A binder for the YqcC-like domain-containing protein of Thalassolituus faces a surface of mixed chemistry. The helices and loops of the site present aromatic, aliphatic and methionine side chains among charged groups. Burying the nonpolar ones is generally favorable, whereas stripping water from a charge carries a cost.

The target sequence is: MSTQHSLLASYLLKLESALQQHELWSTDSPSALQLSSLQPFCVDTLTIEQWLQYILIPRFSALVATGADLPIIPADNGMAGMADIAFNQRNIRANEVVDLIRAIDSLLEAPWP

The starting design, a 77-residue minibinder, is: DWWDWWIKVLIQMIIALLKALREIRKKRGKLTPEERKNKRKLIKLAKKYIRRLAEHNPENREEAKEYLEEVEELEED

Folding the sequences together gives this model.
């Protein structure tokens, strides 16, 4: 397991914990209707915290578990920025969650090809 | 292709946020100055990613055109 995979694993665990502590983690499964737009990944039917819980964390955890190549996020891309906007629009104070997303952004950031 | 997959996810997240702003405007009648600033940032970023999607692989051009039409509708709203 590479250093990058180890850091990502750590950030994913912390992200799950932070979502739980901010009451943004659900024990319910997404409905069949919400899952029907899985391609591309239900972003139009899920909240940002549901997307993190049901799409990002499981997908990246699987990549870590298998040792697969990690995705490269473009340098000026910001999941953290989008999450910050999404939470602010709903008056949700979740700076810890946004900071962990920013750490993941920074870990996976590379120049555009 | 992870790059194509990831950029499409990002474009759709931006579109979802723009749709949320549209619903706020419909309910309230007006966006705050901060919300208008966020809308402009999201539009600019979406157009940048859509352009990159089409440039990366010609097979993405039709899908990128569809995303751009949707973003332009949300911009005019």

Helix 1 of the binder makes most of the initial contacts, and helix 2 supplies the rest. Each variant is built on the best design so far, the incumbent, and compared with it. All structures and outcomes here are computed predictions, with no laboratory measurement behind them.

## Variant 1: L17D/Y49V

With L17D/Y49V installed, the design is predicted to be a far inferior binder. In the incumbent, binder L17 lies against target M82 and A86, and binder Y49 against target W112. After the swaps, no reliable binding mode emerges. Aspartate brings a charge to a nonpolar patch, and valine lacks tyrosine's reach, so either or both could be responsible.

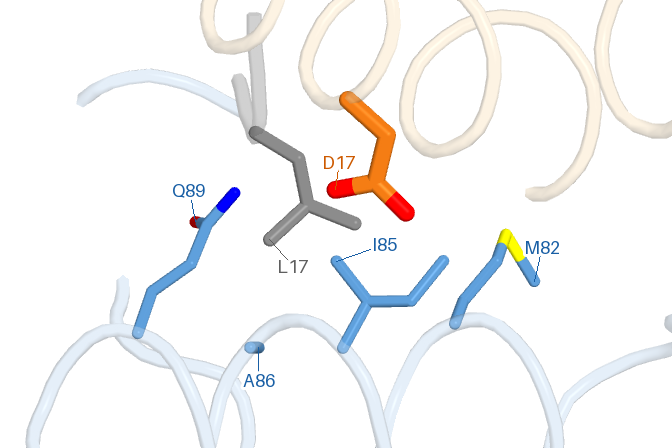
L17D beside target M82, I85, A86 and Q89, with the old side chain gray, the new one orange and target residues blue. In every panel, a dashed line is a polar contact in that particular model; the text counts only contacts that most of the models share.

## Variant 2: A20V

The A20V change is about neutral for predicted binding. Binder A20 only grazes target Q89, and valine finds no lasting partner, although binder A16 now meets target D44. Position 20 seems too peripheral for extra nonpolar bulk to matter.

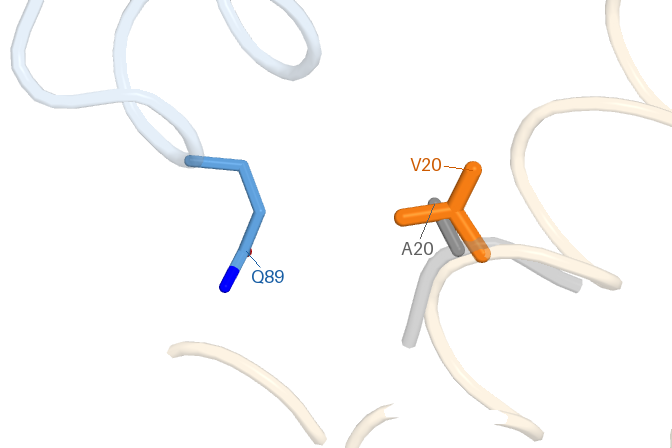
A20V and target Q89.

## Variant 3: V9I

For modelled binding to the target, V9I is essentially neutral. Binder V9 touches target F41 and W51, while isoleucine keeps only W51. The added carbon brings no new partner, and the F41 contact appears dispensable.

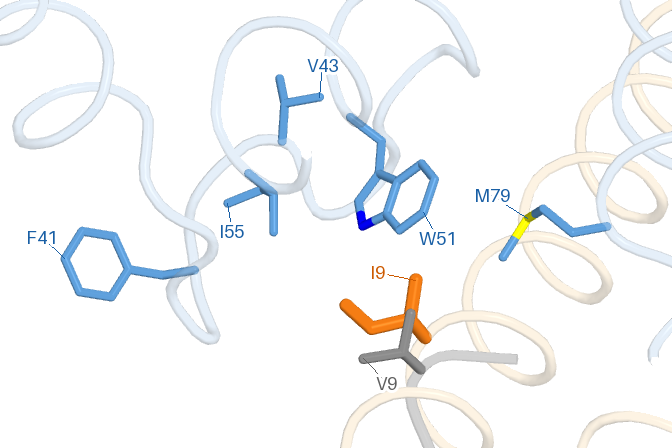
V9I among target F41, V43, W51, I55 and M79.

## Variant 4: L21R/L42V

When introduced together, L21R/L42V are predicted to impair binding. Binder L21 rests on target Q89 and binder L42 on target I85, but the variant cannot be placed with confidence. Arginine adds a long, charged chain, and valine may fall short of I85. Their effects cannot be separated.

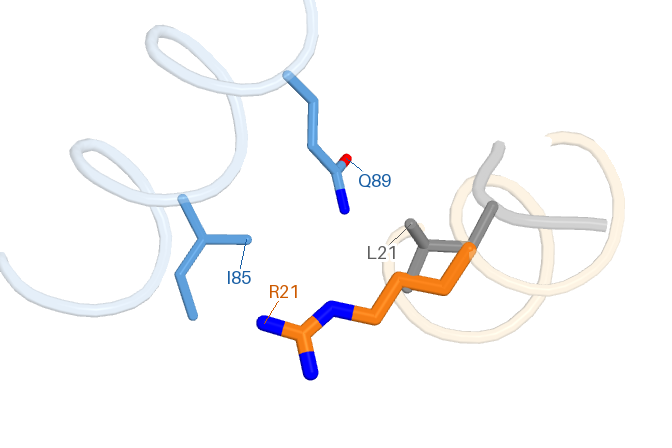
L21R with target I85 and Q89.

## Variant 5: I14Y

With I14Y installed, the design is expected to be an inferior binder. Binder I14 is among the side chains surrounding target M82, and with tyrosine there the docking becomes uncertain. A rigid ring with a polar tip probably fits poorly where a compact aliphatic group sat.

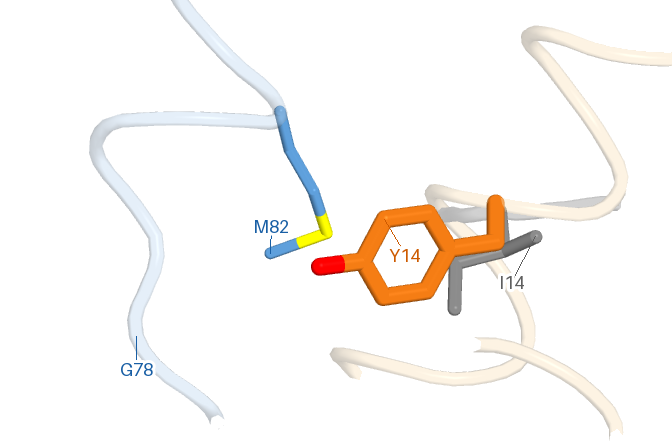
I14Y near target G78 and M82.

## Variant 6: Q12E

The Q12E change leaves computed binding about the same. Glutamate keeps the contact with target V43 and adds target F41. The two side chains are similar in shape, and the new charge can presumably stay in water.

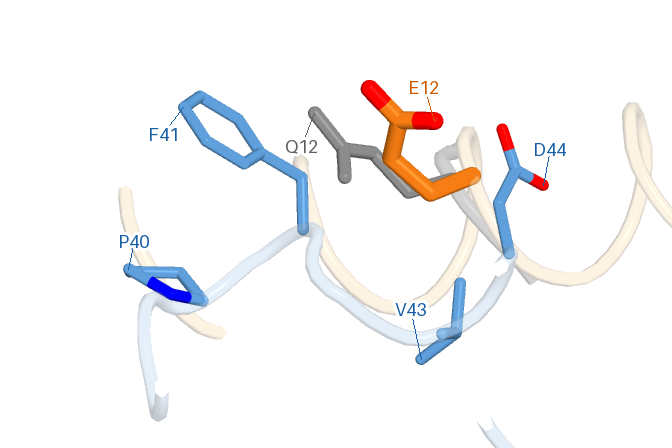
Q12E beside target P40, F41, V43 and D44.

## Variant 7: M13L

For predicted binding, M13L is close to neutral. Binder M13 spans target W51 and M82. Leucine retains M82 and exchanges W51 for target V43 and I48, apparently an even trade of nonpolar contacts.

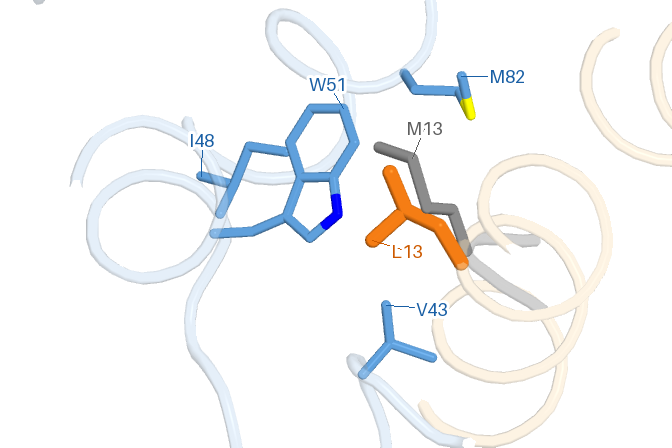
M13L among target V43, I48, W51 and M82.

## Variant 8: I7L

When introduced into this binder, I7L has little effect on modelled binding. Both isomers lean on target W112, as their similar size and chemistry would suggest. A new contact between binder W3 and target I72 brings no evident advantage.

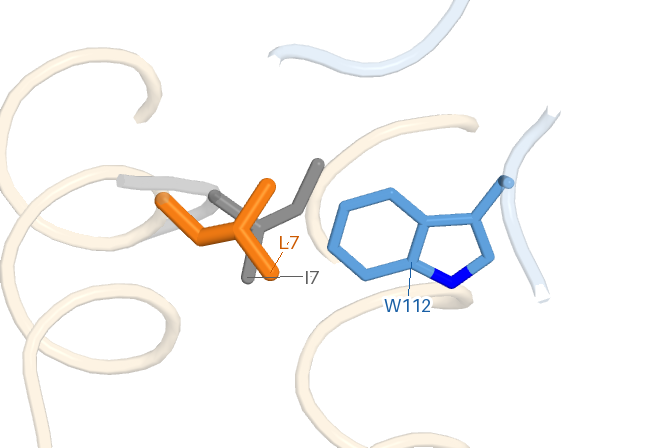
I7L and target W112.

## Variant 9: I7D

With I7D installed, the design is predicted to be a roughly equivalent binder. Aspartate lets go of target W112. Meanwhile binder Q12 gains hydrogen bonds to the backbone of target P40 and F41, and binder A16 reaches target D44. Either these gains compensate or the lost contact is worth little.

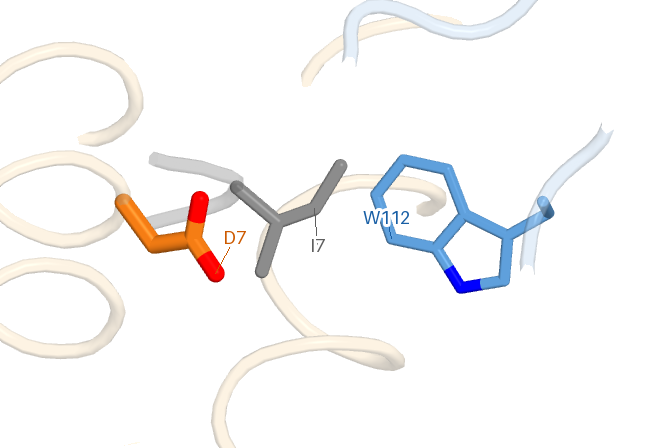
I7D and target W112.

## Variant 10: L10F/L17Y

The L10F/L17Y change hurts predicted binding. Both binder leucines touch target M82, and L17 also meets target A86. With rings in their place, no dependable complex is modelled. Crowding around M82 would agree with the I14Y result, though neither swap is tested alone.

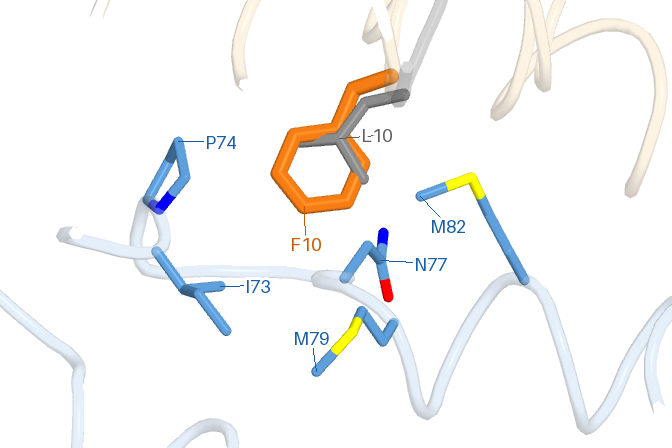
L10F among target I73, P74, N77, M79 and M82.

## Variant 11: I7K

For computed binding, I7K is about neutral. Lysine still lies against target W112, plausibly through its methylene groups. Binder W3 gains target P71, while binder W6 loses target I73. Tolerance of either charge suggests that position 7 is partly exposed. The starting design is still the incumbent.

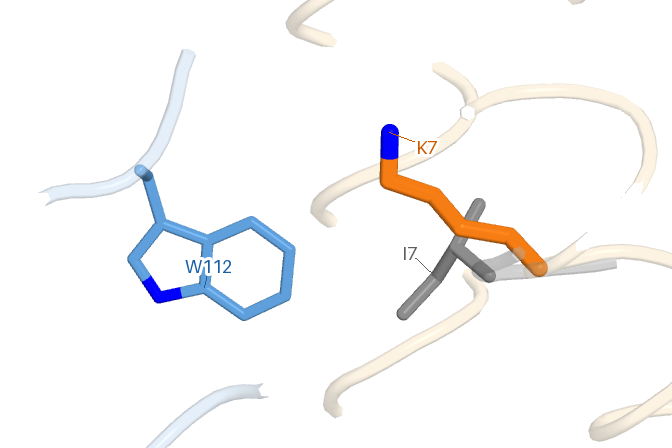
I7K and target W112.

## Variant 12: W6F/K41R

When introduced together, W6F/K41R improve predicted binding, and this variant becomes the incumbent. Binder F6 occupies the same pocket as the tryptophan, lined by target W51, F60, I73 and M79. Binder K41 has no steady partner, whereas R41 brushes target G81, D84 and I85.

The binder also shifts on the target. Its W5 gains packing and a backbone hydrogen bond with target L38, its W3 reaches target P71, and its M13 leaves target W51. The smaller ring may let the helix settle differently, but arginine could contribute too, so the credit belongs to the pair.

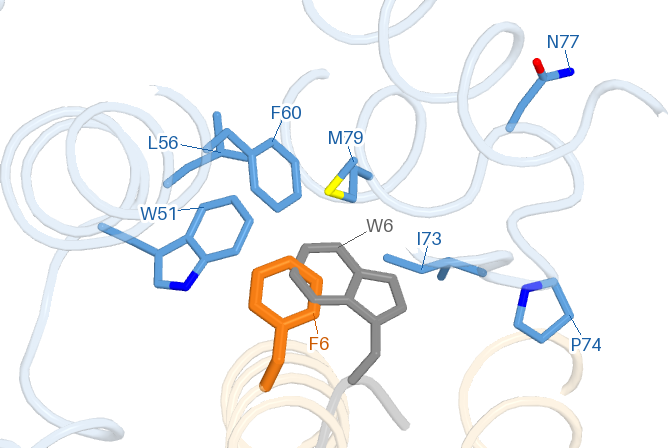
W6F with target residues including W51, F60, I73 and M79.

## Variant 13: W2H/Y49L

With W2H/Y49L installed, the design is expected to be an inferior binder. In the shifted incumbent, binder W2 covers target R59 and F60, and binder Y49 covers target I73 and P74. Histidine touches only target L63, and leucine keeps only P74. Binder W5 and V9 also lose target L38 and V43, respectively, although binder A16 gains target D44. The smaller side chains probably bury less surface, but which matters more is unresolved.

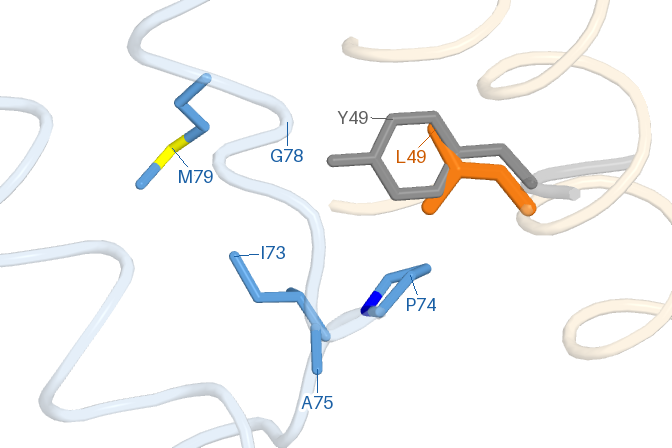
Y49L beside target I73, P74, A75, G78 and M79.

## Variant 14: F6T

The F6T change hurts modelled binding. Threonine makes no stable contact in the pocket that binder F6 fills between target W51, F60, I73 and M79. Binder W5 loses target L38, and new contacts from binder Q12 to target V43 and binder M13 to target W51 do not make up the difference. A small, polar side chain likely leaves the pocket underfilled.

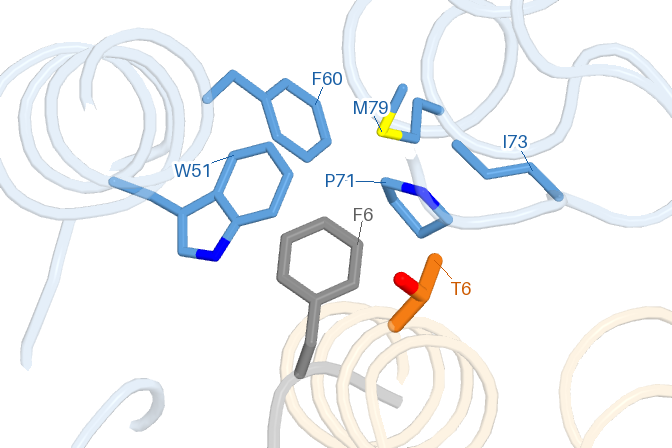
F6T with target W51, F60, P71, I73 and M79.

## Variant 15: W5N

For predicted binding, W5N is strongly beneficial, and it joins W6F/K41R in the incumbent. Binder W5 touches target L38, I55 and R59 and hydrogen-bonds to the L38 backbone, whereas asparagine keeps only the packing against L38. Further along the helix, binder V9, Q12 and M13 gain target I55, V43 and W51, respectively, while M13 gives up target I48.

The contacts of position 5 alone do not explain so large a gain. One possibility is that the bulky indole keeps its neighbors from seating well.

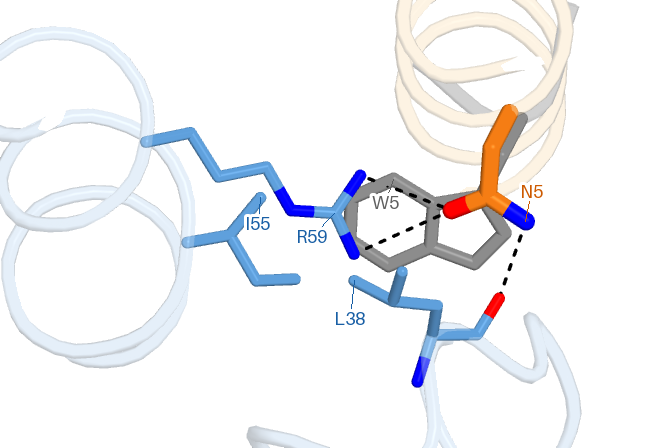
W5N beside target L38, I55 and R59.

## Variant 16: L45I

When introduced into this binder, L45I improves computed binding and is kept. Binder L45 sits on target G78 and M82, and isoleucine sits on target G78 and G81. Glycines leave a helix surface open to close approach, which may suit a side chain branched near its backbone.

Elsewhere, binder W3, M13 and K48 gain packing with target F60, I48 and D76, respectively. Binder F6 loses target I73, and binder V9 loses target W51 and I55, so the benefit may reflect a wider readjustment.

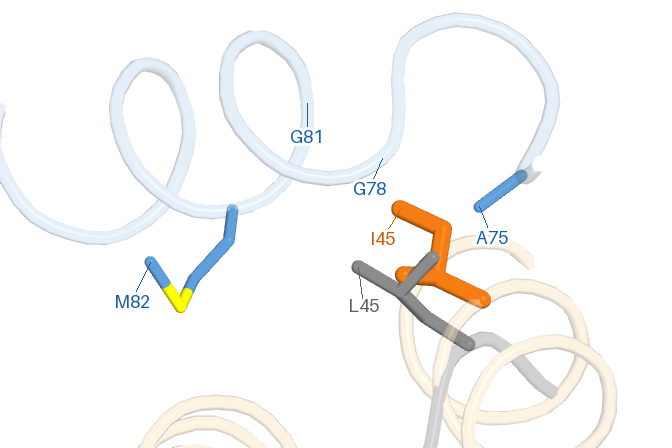
L45I with target A75, G78, G81 and M82.

## The resulting design

The best design overall carries W5N/W6F/K41R/L45I. It is predicted to bind far better than the start, and its interface is modelled with confidence.

Its sequence is: DWWDNFIKVLIQMIIALLKALREIRKKRGKLTPEERKNKRRLIKIAKKYIRRLAEHNPENREEAKEYLEEVEELEED

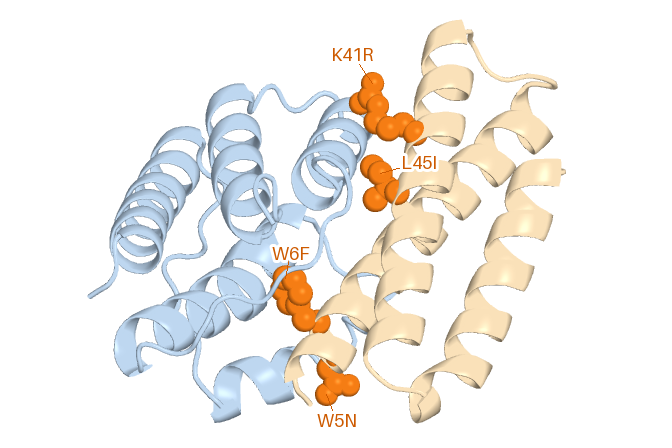
The final complex, with the target pale blue, the binder pale orange and the side chains changed from the start as orange spheres.

## What this target asks of a binder

The predictions favor a nonpolar face on binder helix 1, with side chains sized to fit. An aromatic ring suits position 6, where phenylalanine ends up against target W51, I55, F60 and M79. Nearby, binder W2 and W3 cover the region around target L63. Aliphatic or methionine side chains at binder positions 10, 13, 14 and 17 line the surface from target W51 through M82 to A86.

On helix 2, the predictions favor isoleucine over leucine at position 45, opposite the target's glycines. Binder N38, R41 and L42 gather around target I85, while binder Y49 and R52 hydrogen-bond to the backbone of target M79 and P74, respectively.

Binder positions 7, 9, 12 and 20 tolerate the swaps tried, at least in the starting arrangement. The predictions argue against tryptophan at position 5, where asparagine does far better, and against threonine at 6 and tyrosine at 14. More tentatively, because the swaps come in pairs, they disfavor charge at 17 or 21, rings at 10 or 17, and smaller side chains at 2, 42 or 49.